# Side-chain changes in a minibinder against an Antrihabitans primase/polymerase-domain protein

The target was a DNA primase/polymerase bifunctional N-terminal domain-containing protein from Antrihabitans. Its site consisted mainly of helices and loops, with nonpolar side chains among polar and basic ones.

Target sequence: MGTVTHLPNVGAILAQEYASRGWTVESTAIGLELVASATVCGVELPAGTASRIQQFLRVHMLAGPVLEVPGTGRHVFLASTAKSGSNAVVALRSLGAIVHTAGARIPLPPTYLLTGPVRWAPGSVATHLPPLVAVSAALRTHTPVRRPLVAAS

Starting 66-residue minibinder: MLEEFERLLAYFEREGLPRPARPLRFLISALREELEASDEEEQEEEYRYFRRYLRRWLRRYFRRYQ

Co-folded model of the target and the binder:
């Protein structure tokens, strides 16, 4: 039985949109979550660093979805990869990123946390995921990494 | 293995098309770094993935600027 008639809601509309992008999405009591997979992952960075990387990717026509997670001061880039064991994951982690890989859960709009709503960052491109290697290379460009000095003897 | 992409980049640079050239140059550099850290089987898998991404990216670019 259980025939339910109700107005379309933002959660159902967004869940369908995310699914149409090939994302694995699950409902929660407070919204929606992306379930990271072998080919879709998240890169979590402090907001200041994230803003610079987002702009860098935009200038290179590689901008993709970026989540703002309220109360944490951190943003999550969604990215794609050929496989779950990409060397870019290791590189990103070595540069201080939190990398959400297969099985990890990433809150999506319209999730409302105790600290506020999860939102897509301004300028976020919602439909195309950049390659994880592009995010990794962008972070490397924007993180001072001390290079071995060849002549430092 | 990256010769196809490098030829495309050379074409964009020769024709004075910096908008597709700049991101292509960035992507080639990033992919080369990933490939150098990968074994031969992984390299082929990454190349196919990257080629597919680049083709979709080019279609979006040219559709937007028709």
């Amino acid at each position: 039985m259980g025939t339910v008639t109700h107005l379309p809601n933002v959660g159902a509309i967004l869940a369908q949109e995310y699914a149409s992008r090939g994302w694995t999405v699950e409902s929660t009591a407070i919204g929606l979550e992306l379930v990271a997979s072998a080919t879709v992952c998240g890169v979590e960075l402090p907001a200041g660093t994230a803003s610079r990387i987002q702009q860098f990717l935009r200038v290179h026509m590689l901008a993709g979805p970026v989540l703002e997670v309220p109360g944490t001061g951190r943003h999550v880039f969604l990215a794609s990869t050929a496989k779950s064991g990409s060397n870019a994951v290791v590189a990103l982690r070595s540069l201080g990123a939190i990398v959400h890989t297969a099985g990890a859960r990433i809150p999506l709009p319209p999730t409302y946390l105790l600290t506020g709503p999860v939102r897509w960052a301004p300028g976020s491109v919602a439909t195309h995921l950049p390659p994880l290697v592009a995010v990794s290379a962008a972070l490397r460009t924007h993180t001072p990494v001390r290079r071995p000095l060849v002549a430092a003897s | 293995m990256l010769e196809e992409f490098e030829r495309l980049l050379a074409y964009f640079e020769r024709e004075g098309l910096p908008r597709p050239a700049r991101p292509l140059r960035f992507l080639i550099s990033a992919l080369r770094e990933e490939l150098e850290a990968s074994d031969e089987e992984e390299q082929e898998e990454e190349y196919r993935y990257f080629r597919r991404y680049l083709r979709r990216w080019l279609r979006r670019y040219f559709r937007r600027y028709q």

All structures and outcomes here were computed predictions, not laboratory measurements. Each trial altered the best design so far, termed the parent, and was compared with it.

## Trial 1: F26H and E42H

The binder's Phe26, in helix 2, lay against target Phe56, His60, Leu62, Ala134, Ala137 and Ala138, while Glu42, in helix 3, touched target Lys83. Together, F26H and E42H severely impaired predicted binding and were discarded. No reliable complex emerged. Polar histidine probably suited the largely nonpolar pocket poorly, although losing the acid near Lys83 may also have mattered.

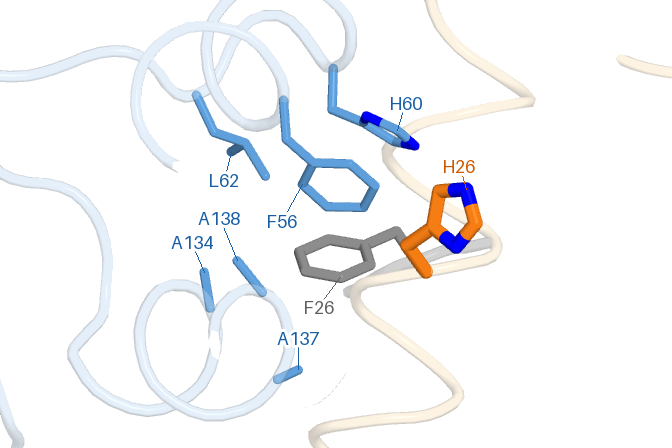
F26H overlaid on the parent's pose near target Phe56, His60 and Leu62, with the old side chain gray, the new one orange and target residues blue. Each close-up shows one of several predicted models, with close polar atoms joined by dashes; only those that persist from model to model count as bonds in the text.

## Trial 2: W57F

Trp57, in binder helix 3, touched target Met61 and hydrogen-bonded to its backbone. The W57F variant was predicted to bind more weakly than the parent and was set aside. Phe57 contacted target Met61 and Leu62, and binder Phe50 reached target Pro131 and Val133. In this parent, the added packing apparently did not offset the lost hydrogen bond.

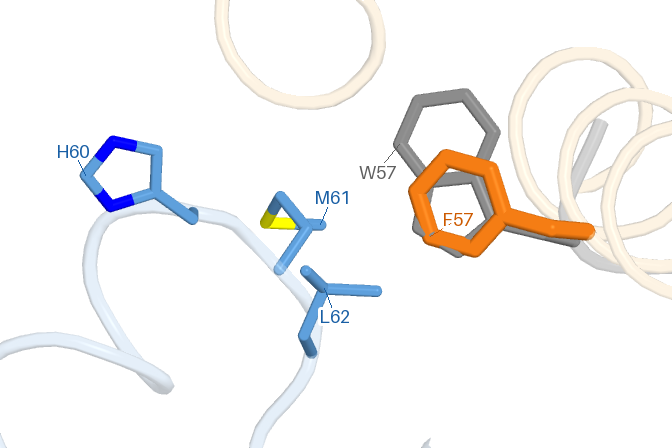
W57F beside target His60, Met61 and Leu62.

## Trial 3: F26M and R60L

Binder Phe26 occupied its pocket, and Arg60, in helix 3, rested against target His128. With F26M and R60L, predicted binding dropped, and the parent stood. Met26 retained only target Phe56 and Ala137, while Leu60 touched target Met61 instead of His128. Contacts elsewhere also rearranged. A flexible chain may have filled the pocket less well than a ring, but neither change was tested alone.

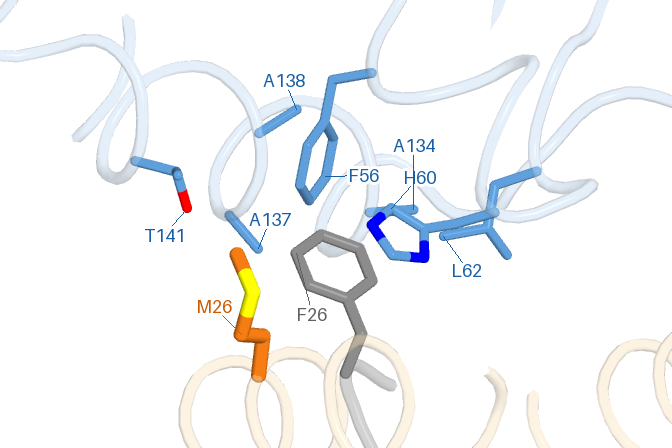
F26M among target Phe56, His60, Leu62, Ala134 and Ala137.

## Trial 4: E34L and Y49F

Glu34, in binder helix 2, hydrogen-bonded to target Ser86 and the backbone of Asn87 and Ala88, and touched Val133. Tyr49, in helix 3, hydrogen-bonded to target Ser80 and lay over Thr81, Ala82 and Pro131. Bearing E34L and Y49F, the binder was predicted to bind more strongly, and both changes were carried forward.

Leu34 packed against target Asn87, Ala88 and Val133, and Phe49 against Ser80, Thr81 and Ala82. Binder Glu46 took up a hydrogen bond to target Ser86. Burying nonpolar groups plausibly cost less than stripping water from a carboxylate and a hydroxyl, though each change's share was unknown.

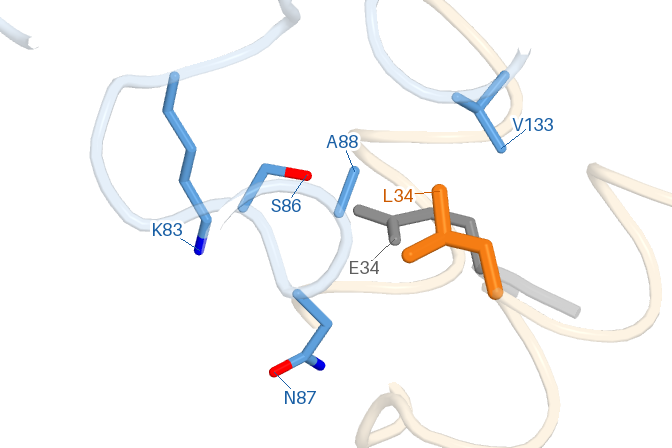
E34L near target Ser86, Asn87, Ala88 and Val133.

## Trial 5: E45F and E46L

In binder helix 3, Glu45 formed a salt bridge with target Lys83, and Glu46 bonded to target Ser86. Introducing E45F and E46L greatly impaired predicted binding, so neither was kept. The complex could not be modelled with confidence. Neither nonpolar replacement could form such bonds, suggesting that this loop needed polar partners.

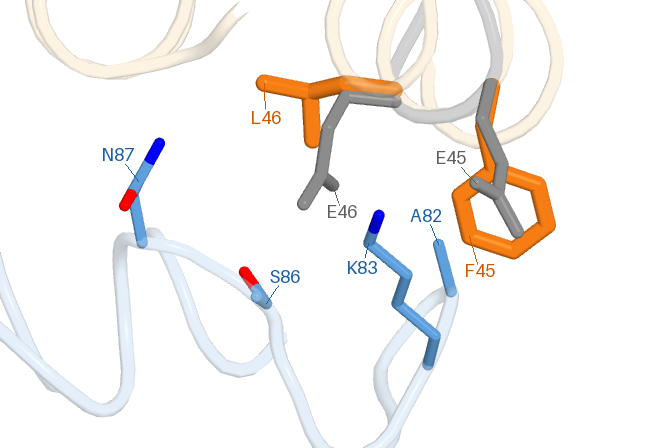
E45F and E46L overlaid on the parent's pose near target Lys83 and Ser86.

## Trial 6: Y53M

Tyr53, in binder helix 3, contacted target Leu62 and Pro131. Computed binding of the Y53M variant was far weaker than that of the parent, which was retained. No dependable pose was found. Methionine, though hydrophobic, probably lacked the broad, flat face needed against the leucine and proline.

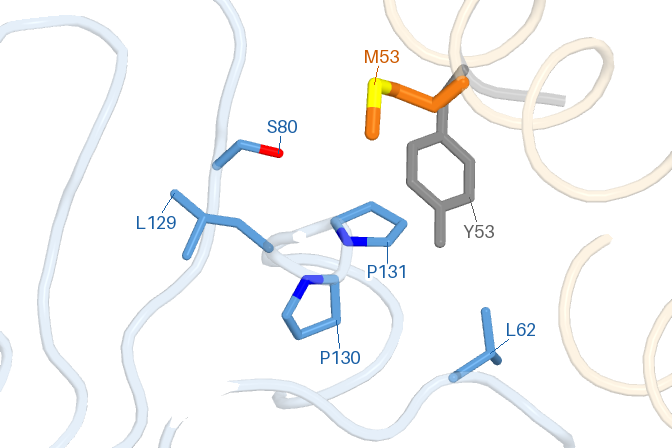
Y53M near target Leu62, Pro130 and Pro131.

## Trial 7: E33P and F49R

Glu33, in binder helix 2, only grazed target Arg140, while Phe49 covered target Ser80, Thr81 and Ala82. Given E33P and F49R, predicted binding fell sharply, and both were rejected. The binder's placement became uncertain. Proline could have disrupted the helix, and arginine put a charge where a nonpolar ring had packed.

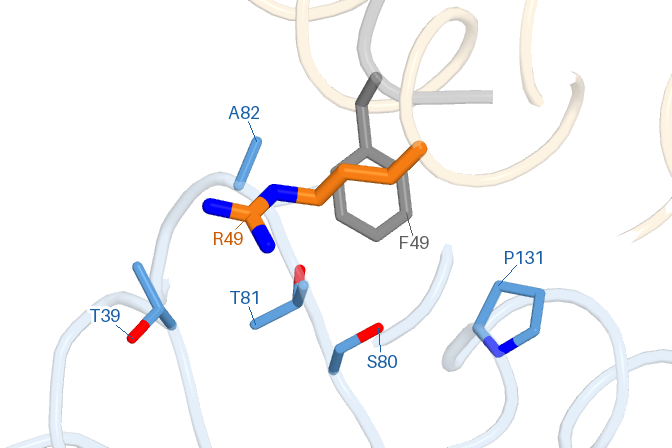
F49R near target Ser80, Thr81, Ala82 and Pro131.

## Trial 8: A30S and E46S

Ala30, in binder helix 2, lightly contacted target Val133 and Ala137, and Glu46 bonded to target Ser86. Bearing A30S and E46S, the binder was predicted to bind much less strongly, and the parent stayed. No convincing complex formed. Ser30 may have placed a hydroxyl against nonpolar surface, while Ser46 may have been too short to reach Ser86.

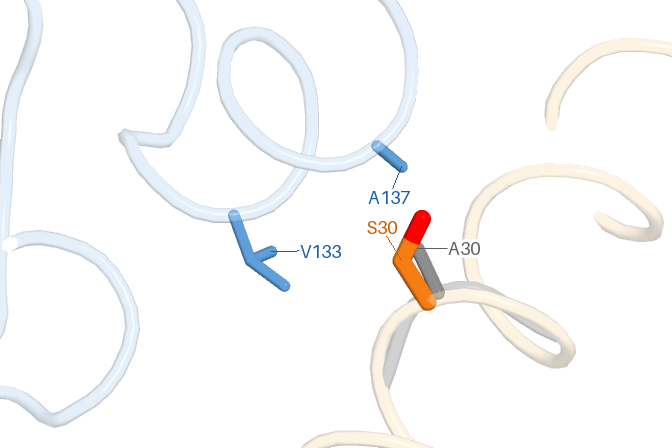
A30S overlaid on the parent's pose beside target Val133 and Ala137.

## Trial 9: A30W and Y65V

Binder Ala30 sat beside target Val133 and Ala137, whereas Tyr65, at the end of helix 3, had no consistent target contact. A30W with Y65V strongly impaired predicted binding and was not adopted.

Trp30 touched target Leu62, Val133, Ala134 and Ala137, and Val65 made no lasting contact. However, the binder shifted: its Leu27 left target Leu62, and its Leu34 left target Asn87 and Ala88. The bulky ring probably displaced helix 2, gaining local contacts at its neighbors' expense.

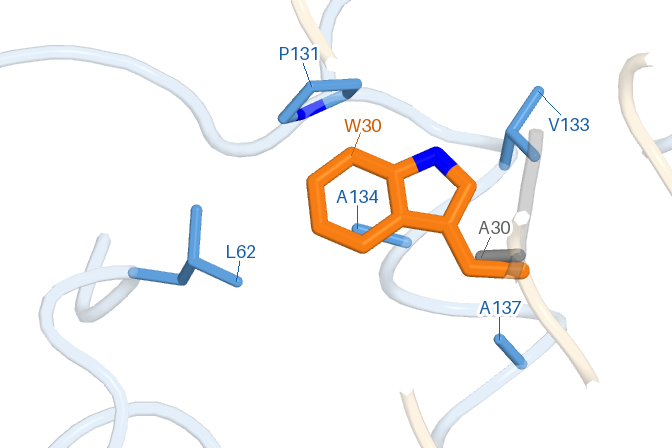
A30W among target Leu62, Val133, Ala134 and Ala137.

## Trial 10: F49R and R56E

In binder helix 3, Phe49 lay over target Ser80 to Ala82, and Arg56 had no persistent target partner. The variant with F49R and R56E was predicted to bind far more weakly than the parent and was dropped. Its pose was unresolved. The resemblance to trial 7 implicated Arg49, although it was always accompanied by another change.

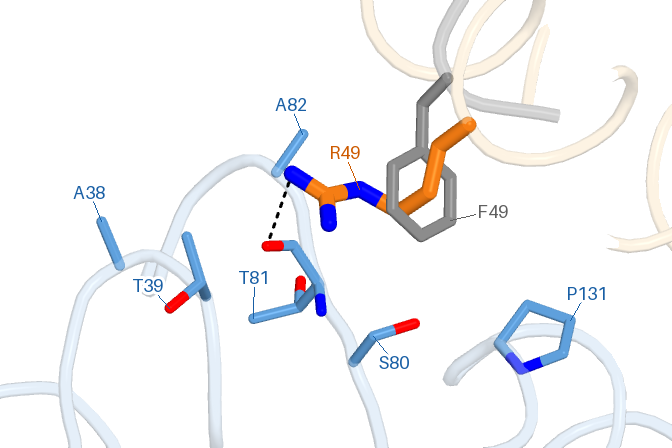
F49R beside target Thr39, Ser80, Thr81 and Ala82.

## Trial 11: P23S and W57F

Pro23, in binder helix 2, touched target His60. Binder Trp57 bonded to the backbone of target Met61 and contacted Leu62. With P23S and W57F, predicted binding rose, and this variant became the parent.

Ser23 stayed against target His60 and gained a hydrogen bond to its backbone, while Phe57 packed against target Met61. The new bond may have compensated for the one lost with tryptophan. W57F alone had been unfavorable in trial 2, but that parent lacked E34L and Y49F, so serine could not be given sole credit.

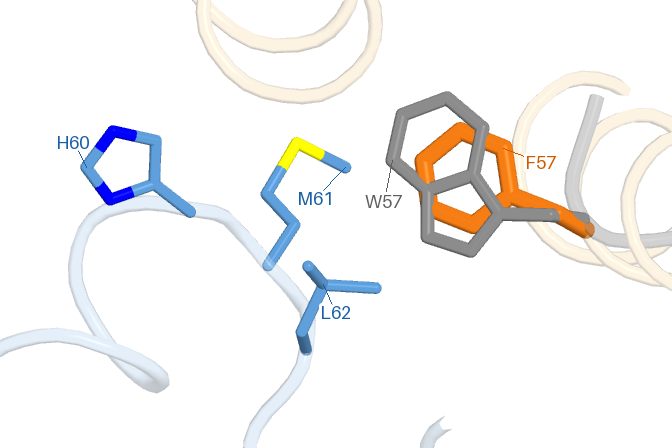
W57F near target His60, Met61 and Leu62.

## Trial 12: L27F

Leu27, in binder helix 2, rested against target Leu62. Bearing L27F, the binder was predicted to bind much less strongly, so leucine was retained. No trustworthy pose resulted. The larger, rigid ring probably crowded a spot where binder Phe26 and Tyr53 also met Leu62.

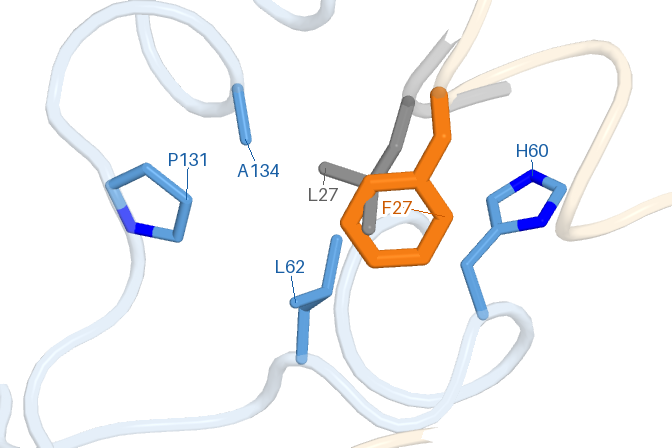
L27F near target His60, Leu62, Pro131 and Ala134.

## Trial 13: R22Y and F26L

Arg22, in binder helix 2, contacted target Val59 and His60, while Phe26 filled the neighboring pocket. R22Y and F26L together severely impaired predicted binding and were discarded. The binder had no well-defined placement. Leucine may have underfilled the pocket, consistent with the other Phe26 replacements, but a penalty from Tyr22 could not be excluded.

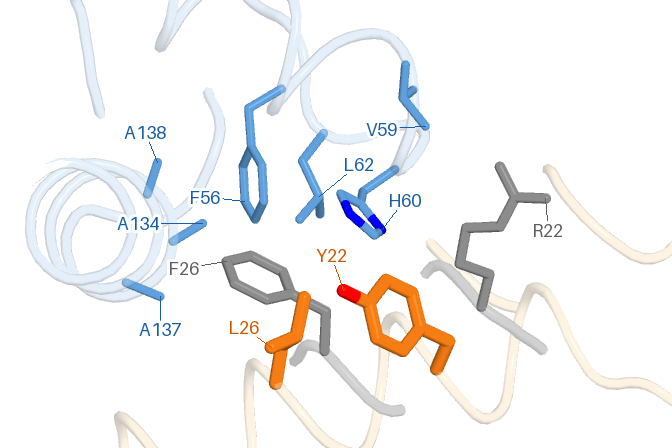
F26L and R22Y near target Phe56, Val59, His60 and Leu62.

## Trial 14: Y53F

Binder Tyr53 lay against target Leu62, Pro130 and Pro131. Computed binding of the Y53F variant was stronger than the parent's, and the change was kept. Phe53 maintained contact with Leu62 and Pro131. Taken with Y53M, this suggested that the ring mattered, whereas the hydroxyl, which had no hydrogen bond to the target, was a liability on this nonpolar surface.

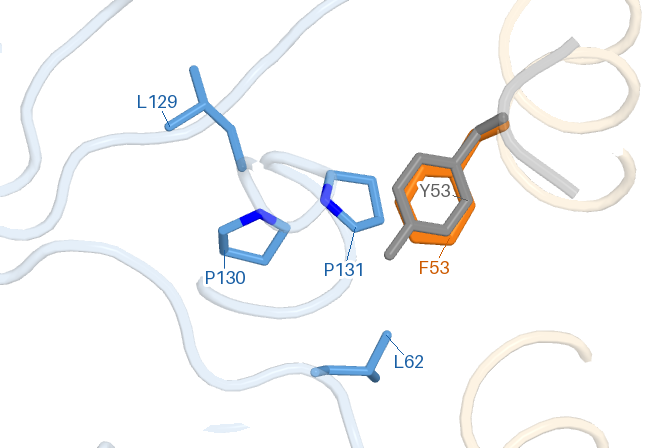
Y53F beside target Leu62, Pro130 and Pro131.

## Trial 15: P20L and Y61H

Pro20, in binder helix 2, just brushed target Met61, which Tyr61 contacted from helix 3. Given P20L and Y61H, predicted binding rose, and both were carried forward. Binder Leu20 and His61 each packed against Met61. Leucine's longer reach may have covered the methionine better, but the contacts did not reveal what histidine contributed.

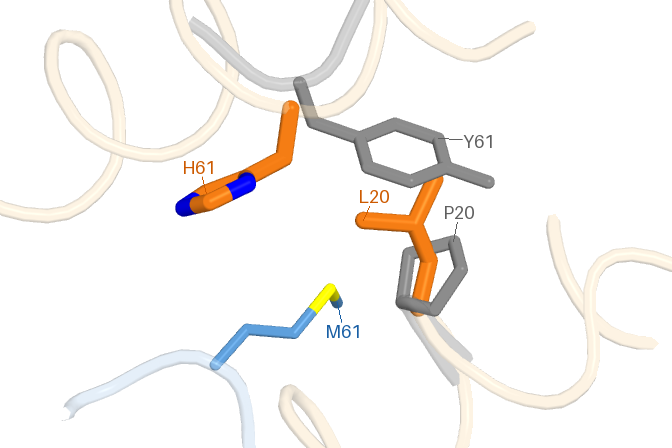
Y61H and P20L around target Met61.

## Trial 16: E36R and R64E

Neither Glu36, in binder helix 2, nor Arg64, in helix 3, contacted the target consistently. Bearing E36R and R64E, the binder was predicted to bind about as strongly as before, and the parent was retained. Neither new residue engaged the target, though binder Arg19 lost contact with target Met61. The charge reversals probably lay too far from the interface to matter.

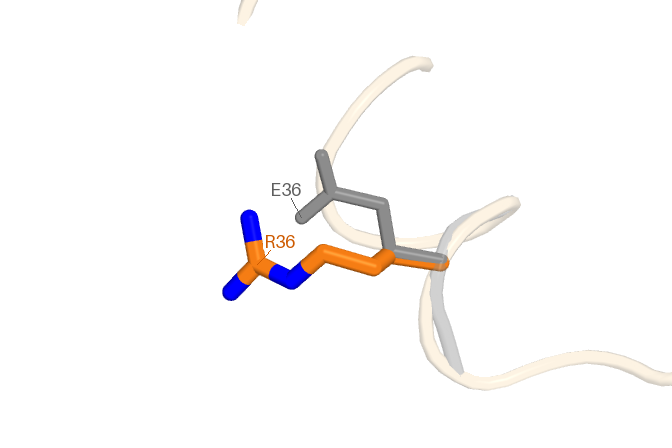
E36R, with no target residue close enough to be drawn.

## Trial 17: A30V and E33R

Binder Ala30 touched target Val133, and Glu33 formed a salt bridge with target Arg140. A30V with E33R impaired predicted binding, and neither was adopted.

Val30 still touched Val133, but Arg33 brought a positive charge against Arg140. Binder Phe26 lost target Ala138, and Leu34 lost target Asn87 and Ala88, despite some gains elsewhere. Charge repulsion, valine's extra bulk or both may have unsettled helix 2.

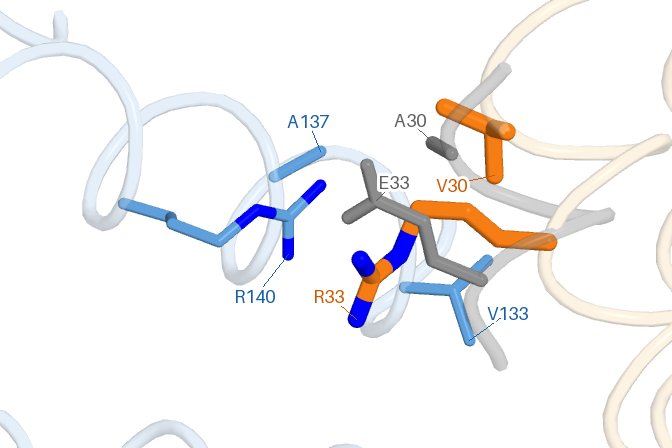
A30V and E33R near target Val133, Ala137 and Arg140.

## Final design

The best design came from trial 15 and carried P20L, P23S, E34L, Y49F, Y53F, W57F and Y61H. It was predicted to bind far more strongly than the starting design, with a confidently modelled interface.

Final sequence: MLEEFERLLAYFEREGLPRLARSLRFLISALRELLEASDEEEQEEEYRFFRRFLRRFLRRHFRRYQ

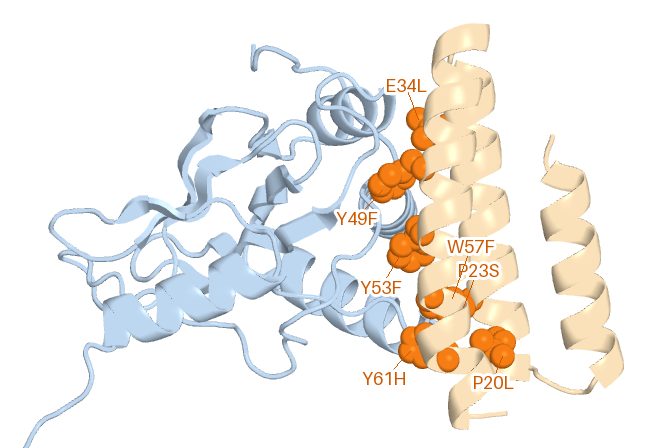
The final complex, with the target pale blue, the binder pale orange and side chains that differ from the start shown as orange spheres.

## What the predictions favored

The predictions favored a closely fitted nonpolar center. Phenylalanine suited binder position 26, in the pocket lined by target Phe56, His60, Leu62 and Ala134; position 53, against target Leu62 and Pro131; and position 49, over target Ser80 to Ala82. Leucine suited positions 27 and 34, with small Ala30 between them facing target Val133. Binder Leu20, Phe57 and His61 surrounded target Met61, although Phe57 was favorable only in combination.

Around this center, the favored design had complementary polar groups. Binder Glu33 paired with target Arg140, Glu42 and Glu45 with target Lys83, Glu46 with target Ser86, and Ser23 with the backbone of target His60.

The clearest changes to avoid, each tested alone, were phenylalanine at binder position 27 and methionine at 53. Paired changes also argued against replacing Phe26 or Ala30, placing arginine at 49, putting proline or a positive charge at 33, and removing the acids facing the target's Lys83 and Ser86.